Q: The target is cysteine dioxygenase from Streptomyces: MQPPREHPVTVAEFAGLACSIAADRSQWEHLVAYDATTRWNHLLRTGPGYEAWLLSWVPGQGSGLHDHGRSSGVLTVLVGTLTERTGRGMRALSEGAQRVFAPGYVHEVVNDTLEPAASLHVYYPGLTEMPMHTSGRCAAHTDPRPVNA

The starting minibinder is: SRYTIGDAVDALKKVLSREDAIKLARGFAFMFKLYKKQGFSDEEIRRRLKKAFRRVVNYPSIRRVVDDELAEELFEVLFDVAKDLF

Predicted complex (target, then binder):
């Protein structure tokens, strides 16, 4: 059964959209800013069944442990390196790295480096909620890794 | 200013590769400048930058050549250079 035409398109198409935006710096580079007091974000574009956001991360900034409710997501690293943390462990995401998340996927994203970072997030459907979770299990899986490890 | 980012890079190059020294020096200077622009005191900036610096120097590749004592010395050089610049 296919979704109605106004609803999200395929995962591959959203990942491709994200790659297309990331590869064309003129679409985002001039917009990215950094804010040490409140993690910066910027709605880049909306389309049928999706939203695309730019996020920046100064060293030490993180999302906290969360999920995206009913939305799927594609995270693409534009600048620097981010660390994804889950109850199972951690993963370094270097510039150009891409992650796809199903609805209800629980994770935390943080900048564990001394360099600024930026990322592009495509949500389909667009976000209506971002439930926060207790971080009690994260301490057992914290393992600082070198940038690009 | 009496110092440049190159002075910070030169200090780091004594123990790190050129690429790593440049990245660390640039990131440190960028963050110091950002904190100053946003009104943080020098004490608060030191606290924040030291925390981030400690995470970076604990990377295995860096930890192999930089012990705790050297890390503190390098941090103070970086901070003094940034404070002079900004």
């Amino acid at each position: 059964m296919q979704p109605p035409r106004e609803h999200p398109v395929t995962v591959a198409e959203f990942a491709g959209l994200a790659c297309s935006i990331a590869a064309d710096r003129s679409q985002w580079e001039h917009l990215v800013a950094y804010d040490a007091t409140t993690r910066w974000n910027h709605l880049l574009r909306t389309g049928p069944g999706y939203e695309a956001w730019l996020l920046s991360w100064v060293p030490g900034q993180g999302s906290g442990l969360h999920d995206h409710g009913r939305s799927s997501g594609v995270l693409t690293v534009l600048v620097g390196t981010l660390t994804e943390r889950t109850g199972r462990g951690m993963r370094a995401l270097s510039e150009g790295a891409q992650r796809v998340f199903a609805p209800g996927y629980v994770h935390e994203v943080v900048n564990d480096t001394l360099e600024p970072a930026a990322s592009l997030h495509v949500y389909y459907p667009g976000l209506t909620e971002m439930p926060m979770h207790t971080s009690g299990r994260c301490a057992a899986h914290t393992d600082p890794r070198p940038v690009n490890a | 200013s009496r110092y440049t980012i190159g002075d910070a890079v030169d200090a780091l190059k004594k123990v790190l590769s050129r690429e790593d020294a440049i990245k660390l020096a640039r990131g440190f200077a960028f963050m110091f400048k950002l904190y100053k622009k946003q009104g943080f005191s020098d004490e608060e900036i030191r606290r924040r930058l030291k925390k981030a610096f400690r995470r970076v120097v604990n990377y295995p590749s860096i930890r192999r050549v930089v012990d705790d004592e050297l890390a503190e010395e390098l941090f103070e050089v970086l901070f003094d250079v940034a404070k002079d610049l900004f």

All structures and all gains, losses and neutral effects here are computed, not measured.

True or false: F to H at binder position 28, with Y to R at position 35, strengthens binding.

A: False; predicted binding gets weaker. In the binder's second helix, F28 rests against target L114 and Y35 against target A36. The variant has no reliable bound arrangement. Polar replacements may suit these nonpolar partners poorly, though the two effects cannot be separated.

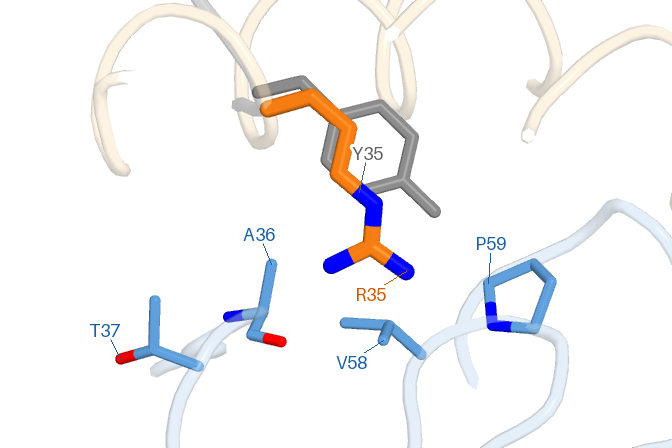
Y to R at position 35, overlaid on the parent's pose near target A36, T37, V58 and P59, with the old side chain gray, the new one orange and target residues blue. Each close-up shows one of several predicted models, with close polar atoms joined by dashes; the text follows the consensus of the predictions, so the two can differ.

Q: Suppose Q to I at position 38 and L to F at position 49 were introduced. What would happen to binding?

A: It would probably weaken. Binder Q38 hydrogen-bonds to target D35 and the backbone of A36, which an isoleucine side chain cannot do. Binder L49 only grazes target L114. Losing those bonds is a plausible cause, but the variant's placement is uncertain.

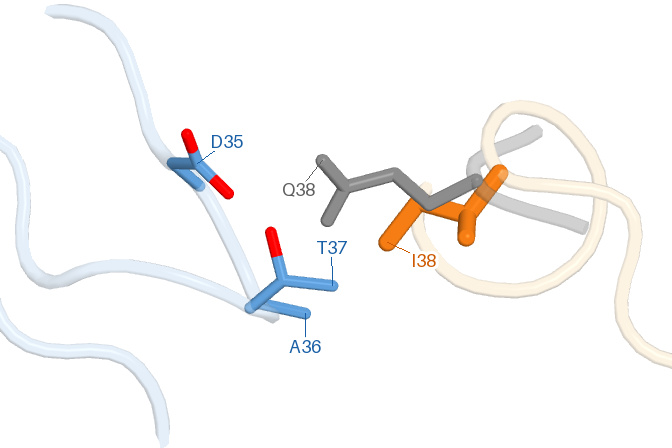
Q to I at position 38, near target D35, A36 and T37.

Q: Tell me what K to H at position 23, with L to Y at position 49, does to affinity.

A: It lowers predicted affinity. Binder K23 lies against target E115, where a positive charge may help. Histidine is shorter and mostly neutral, while tyrosine adds bulk near target L114. No dependable complex emerges to show which matters.

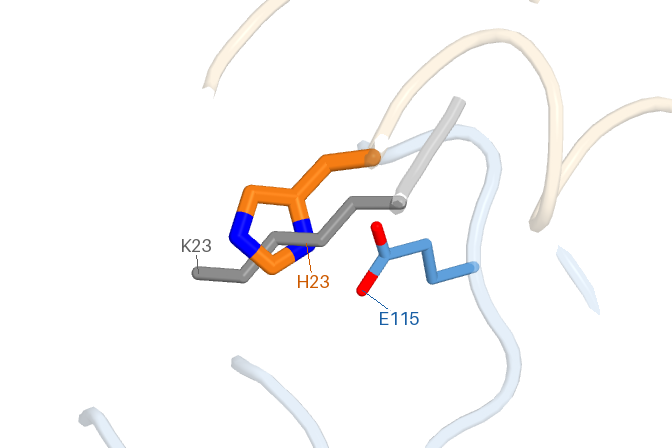
K to H at position 23, near target E115.

Q: I'm deciding whether to order the variant with K to L at position 23. Does it bind better or worse than the parent sequence?

A: Worse; predicted binding drops, and the docking becomes uncertain. Leucine, like histidine, lacks lysine's reach and steady positive charge, which may count beside the acidic target E115.

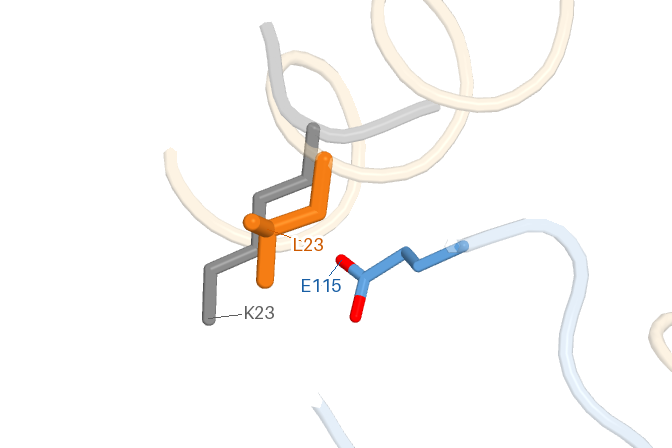
K to L at position 23, near target E115.

Q: Does L to M at position 49 weaken the interaction?

A: Yes, it weakens the modelled interaction, leaving no trustworthy pose. The marginal contact between binder L49 and target L114 hardly explains this. Since the phenylalanine and tyrosine variants also lose ground, leucine's shape may help seat the third helix.

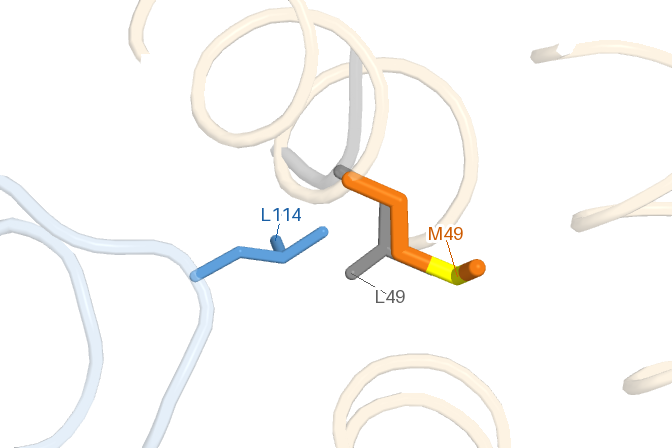
L to M at position 49, overlaid on the parent's pose near target L114.

Q: True or false: Y to L at position 59 strengthens binding.

A: False; predicted binding is essentially unchanged. Y59, in a binder loop, hydrogen-bonds to the backbone of target D112, whereas leucine makes no lasting contact. That bond seems dispensable in the starting design, which remains the parent sequence.

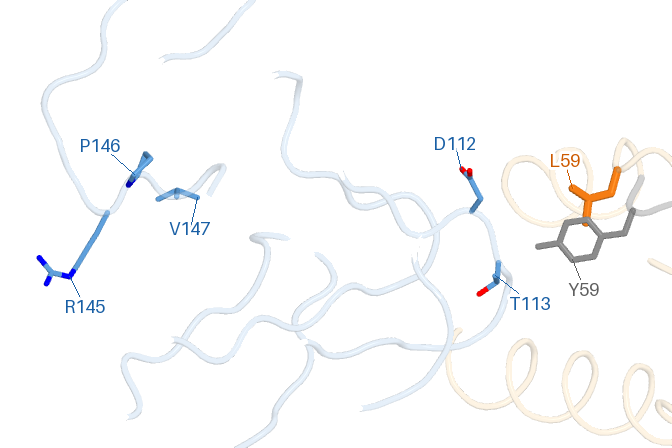
Y to L at position 59, with target residues including D112 and T113.

Q: Suppose L to V at position 24 and L to M at position 34 were introduced. What would happen?

A: Binding would probably weaken. Binder L24 touches target L114, and binder L34 sits against target Y34 and A36. Valine is shorter and methionine more flexible, so either might loosen the fit, but the new contacts cannot be assigned reliably.

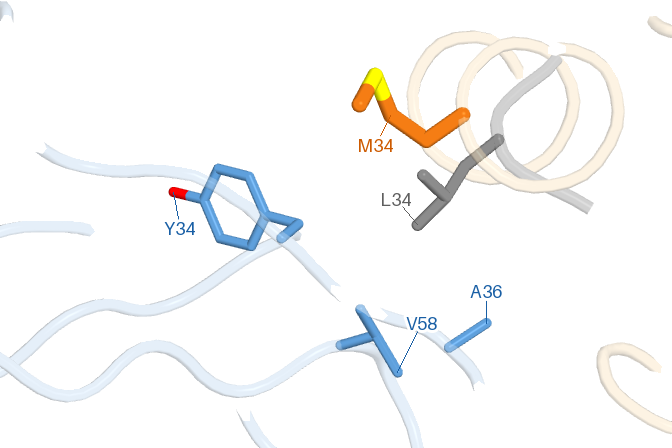
L to M at position 34, near target Y34, A36 and V58.

Q: Tell me what L to F at position 24, with M to W at position 31, does to affinity.

A: It lowers computed affinity, and the binder finds no convincing placement. In the parent sequence, L24 meets target L114 and M31 lies over target V58 and P59. The replacements stay hydrophobic, but their rigid rings may be too bulky.

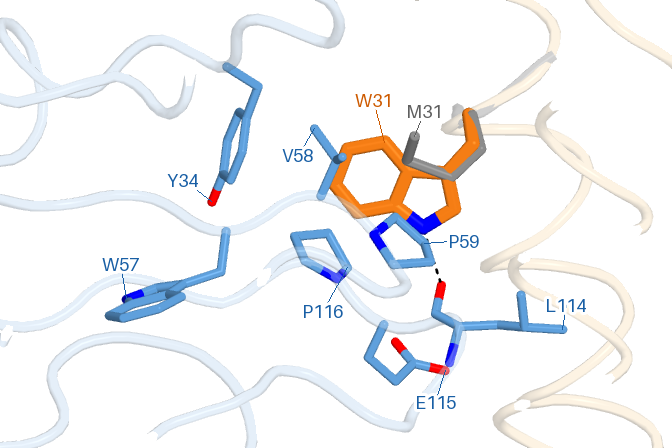
M to W at position 31, with target residues including V58, P59 and L114.

Q: Would a variant with G to F at position 27 and Y to L at position 35 bind better or worse?

A: Far better in the prediction, and it becomes the parent sequence. Binder G27 only brushes target L114, whereas F27 packs against target P59. L35 keeps tyrosine's contact with target A36. Elsewhere, binder R48 reaches target T37, and Y59 gains contact with target L114 and a hydrogen bond to the T113 backbone, while binder K23 leaves target E115. The new ring plausibly fills empty space over the proline, though neither substitution is tested alone.

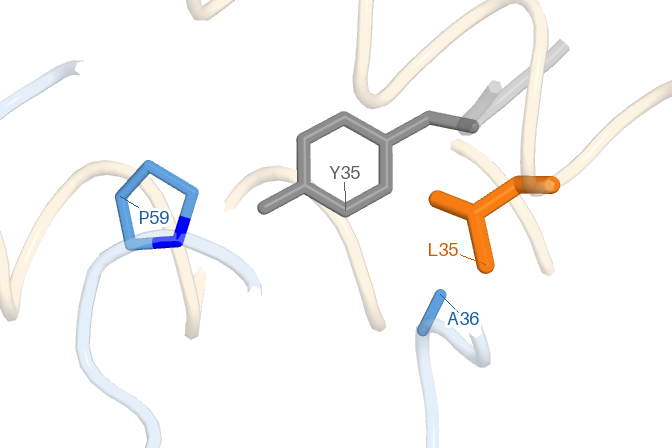
Y to L at position 35, near target A36 and P59.

Q: Does I to T at position 45 weaken the interaction?

A: No, the predicted interaction tightens, and T45 is carried forward. Neither residue at this third-helix position touches the target consistently, so the contacts do not explain the gain.

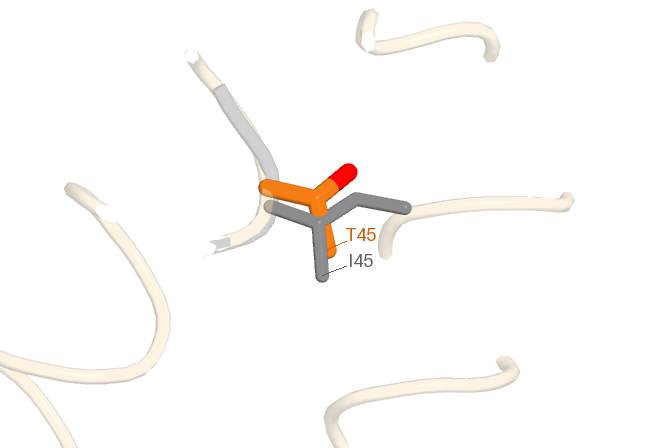
I to T at position 45, with no target residue close enough to draw.

Q: True or false: I to V at position 5 strengthens binding.

A: False; computed binding stays about the same, and the parent sequence keeps I5. This trims a side chain in the first helix that has no stable target contact before or after.

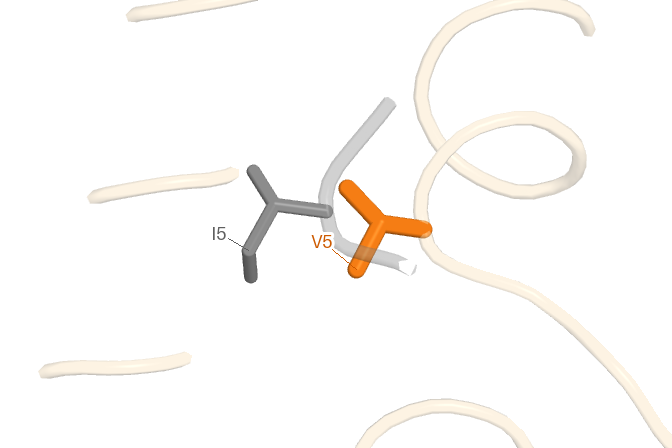
I to V at position 5, with no target residue nearby.

Q: Suppose K to I at position 23 and Y to T at position 59 were introduced. What would happen?

A: Binding would likely weaken. Binder K23 now touches target L114, as does isoleucine. Binder Y59 by now hydrogen-bonds to the backbones of target G60, N111 and T113 and lies against D112, T113 and L114; threonine keeps none of this. Contacts with target D35, A36 and T37 also thin out, although binder F27 gains target L114 and F30 gains target P59. Tyrosine may matter more here than in the starting design, where it does less.

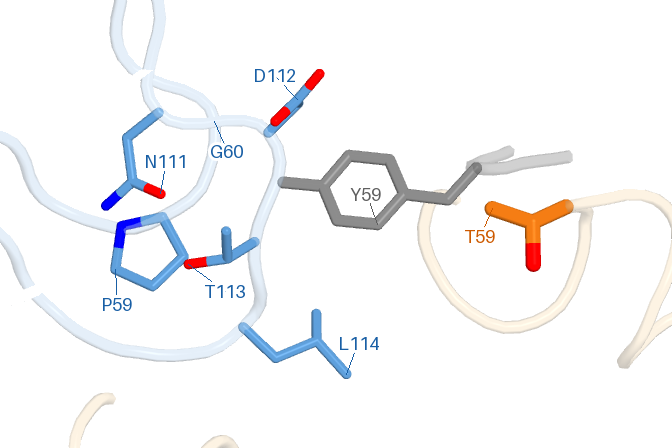
Y to T at position 59, near target G60 and N111 through L114.

Q: Tell me what R to M at position 55, with I to Q at position 62, does to affinity.

A: It lowers predicted affinity sharply. Methionine preserves arginine's contact with target G60, but glutamine loses isoleucine's contact with target L114. Binder F27 picks up that leucine, yet Y59 loses its bond to target G60, and M31 and L34 lose target A36 and D35 respectively. A polar residue at 62 may disrupt the hydrophobic cluster, though the lost charge at 55 could also contribute.

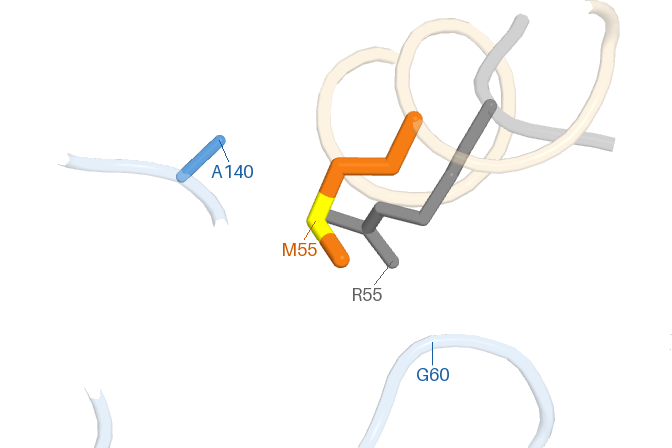
R to M at position 55, near target G60 and A140.

Q: I'm considering the variant with F to I at position 30 and L to A at position 34. Does it bind better or worse?

A: Far worse; predicted binding drops, with no well-defined complex. Binder F30 covers target Y34, V58 and P116, while binder L34 covers target Y34, D35 and A36. Shrinking both probably strips away much of the packing around the target's tyrosine.

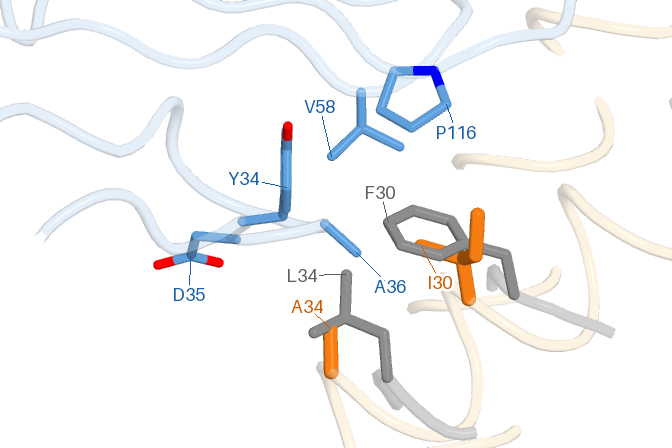
F to I at position 30 and L to A at position 34, near target Y34, D35, A36, V58 and P116.

Q: Does M to L at position 31, with L to I at position 34, weaken the interaction?

A: Yes, the modelled interaction weakens greatly. Binder L31 still meets target A36 and V58, but I34 keeps only target Y34, losing D35 and A36. Binder Q38 loses its packing against target D35 and its bond to the A36 backbone, and L24 leaves target L114. A new hydrogen bond from R48 to target T37 and packing of Y59 against target G60 do not compensate. Isoleucine branches closer to the backbone than leucine, which may spoil the fit at 34.

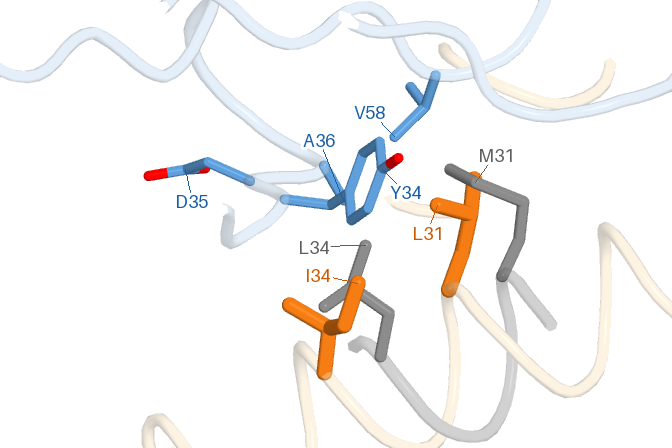
L to I at position 34 and M to L at position 31, near target Y34, D35, A36 and V58.

Q: True or false: R to N at position 48, with V to I at position 81, strengthens binding.

A: True, predicted binding improves, and both substitutions join the parent sequence. Binder N48 touches target T37 as arginine does, and position 81, in the fifth helix, has no persistent target contact either way. A compact neutral side chain or better internal packing might help, but the contacts leave the cause open.

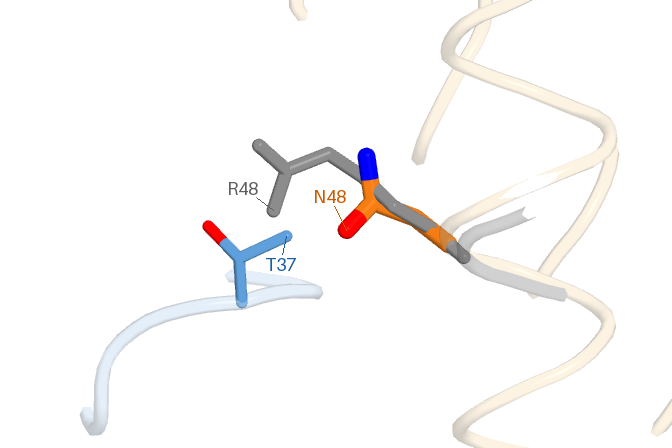
R to N at position 48, near target T37.

Q: Suppose L to Y at position 24 and Y to D at position 59 were introduced. What would happen?

A: Binding would probably weaken. Binder Y24 retains contact with target L114, which F27 gains and I62 loses. D59 gives up all of tyrosine's backbone hydrogen bonds and its packing along target D112 to L114. Aspartate may be too short, and its charge unwelcome near target D112, although its effect is not isolated.

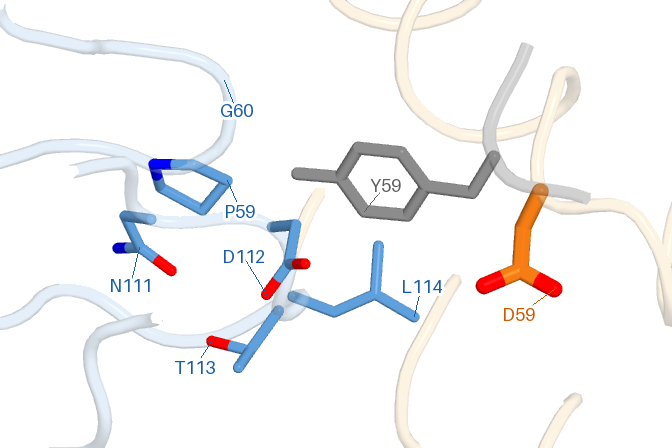
Y to D at position 59, near target G60 and N111 through L114.

Q: Tell me what L to R at position 34 does to affinity.

A: It lowers computed affinity greatly. Arginine hydrogen-bonds to the backbone of target Y34 and still touches A36, but loses leucine's packing against target Y34 and D35. Binder L24 also parts from target L114. The new bond apparently cannot replace a snug nonpolar fit, consistent with the other variants at 34.

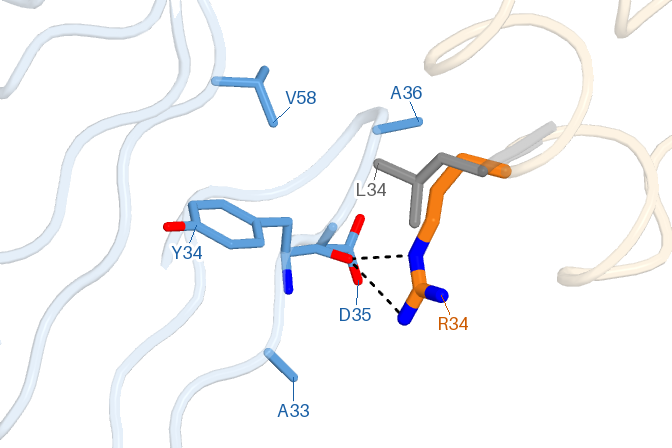
L to R at position 34, near target A33 through A36 and V58.

Q: Would a variant with M to Y at position 31 and R to Q at position 55 bind better or worse?

A: Worse; expected binding drops. Both residues keep their packing partners and add backbone hydrogen bonds, Y31 to target A36 and Q55 to target G60. However, binder N48 loses target T37 and V56 loses target P59, suggesting that the new bonds come at the cost of the surrounding fit.

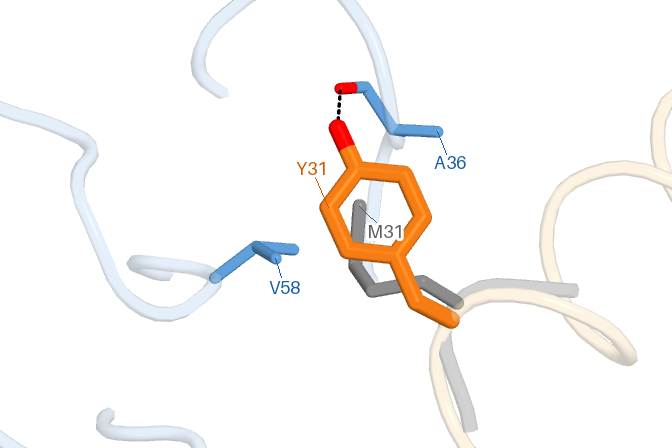
M to Y at position 31, near target A36 and V58.

Q: Which design is best overall?

A: The one combining G to F at 27, Y to L at 35, I to T at 45, R to N at 48 and V to I at 81. It is predicted to bind far better than the start, with a confidently modelled interface: SRYTIGDAVDALKKVLSREDAIKLARFFAFMFKLLKKQGFSDEETRRNLKKAFRRVVNYPSIRRVVDDELAEELFEVLFDIAKDLF

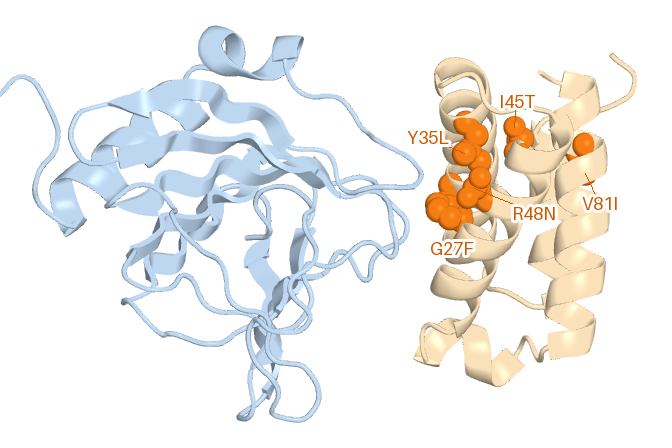
The final complex, with the target pale blue, the binder pale orange and side chains that differ from the start as orange spheres.

Q: What does this target want from a binder?

A: The predictions favor a closely fitted hydrophobic face against the target's loops. On the binder's second helix, that means F27 on target P59, F30 on target Y34, V58 and P116, M31 on target A36 and V58, L35 on target A36, and especially leucine at 34 across target Y34 to A36. Binder K23, L24, V56 and I62 gather around target L114.

The favored hydrogen bonds come from Q38, to target D35 and A36, and from Y59, to the backbones of target G60, N111 and T113. T45 and the N48 and I81 pair are also favored, for unclear reasons.

The predictions argue against shrinking, reshaping or charging position 34, and against replacing L49. Paired substitutions also suggest avoiding large rings at 24 and 31, smaller residues at 30 or a well-engaged 59, and polar ones at 28, 35 and 62. Extra hydrogen bonds bring no predicted benefit here when existing packing is lost.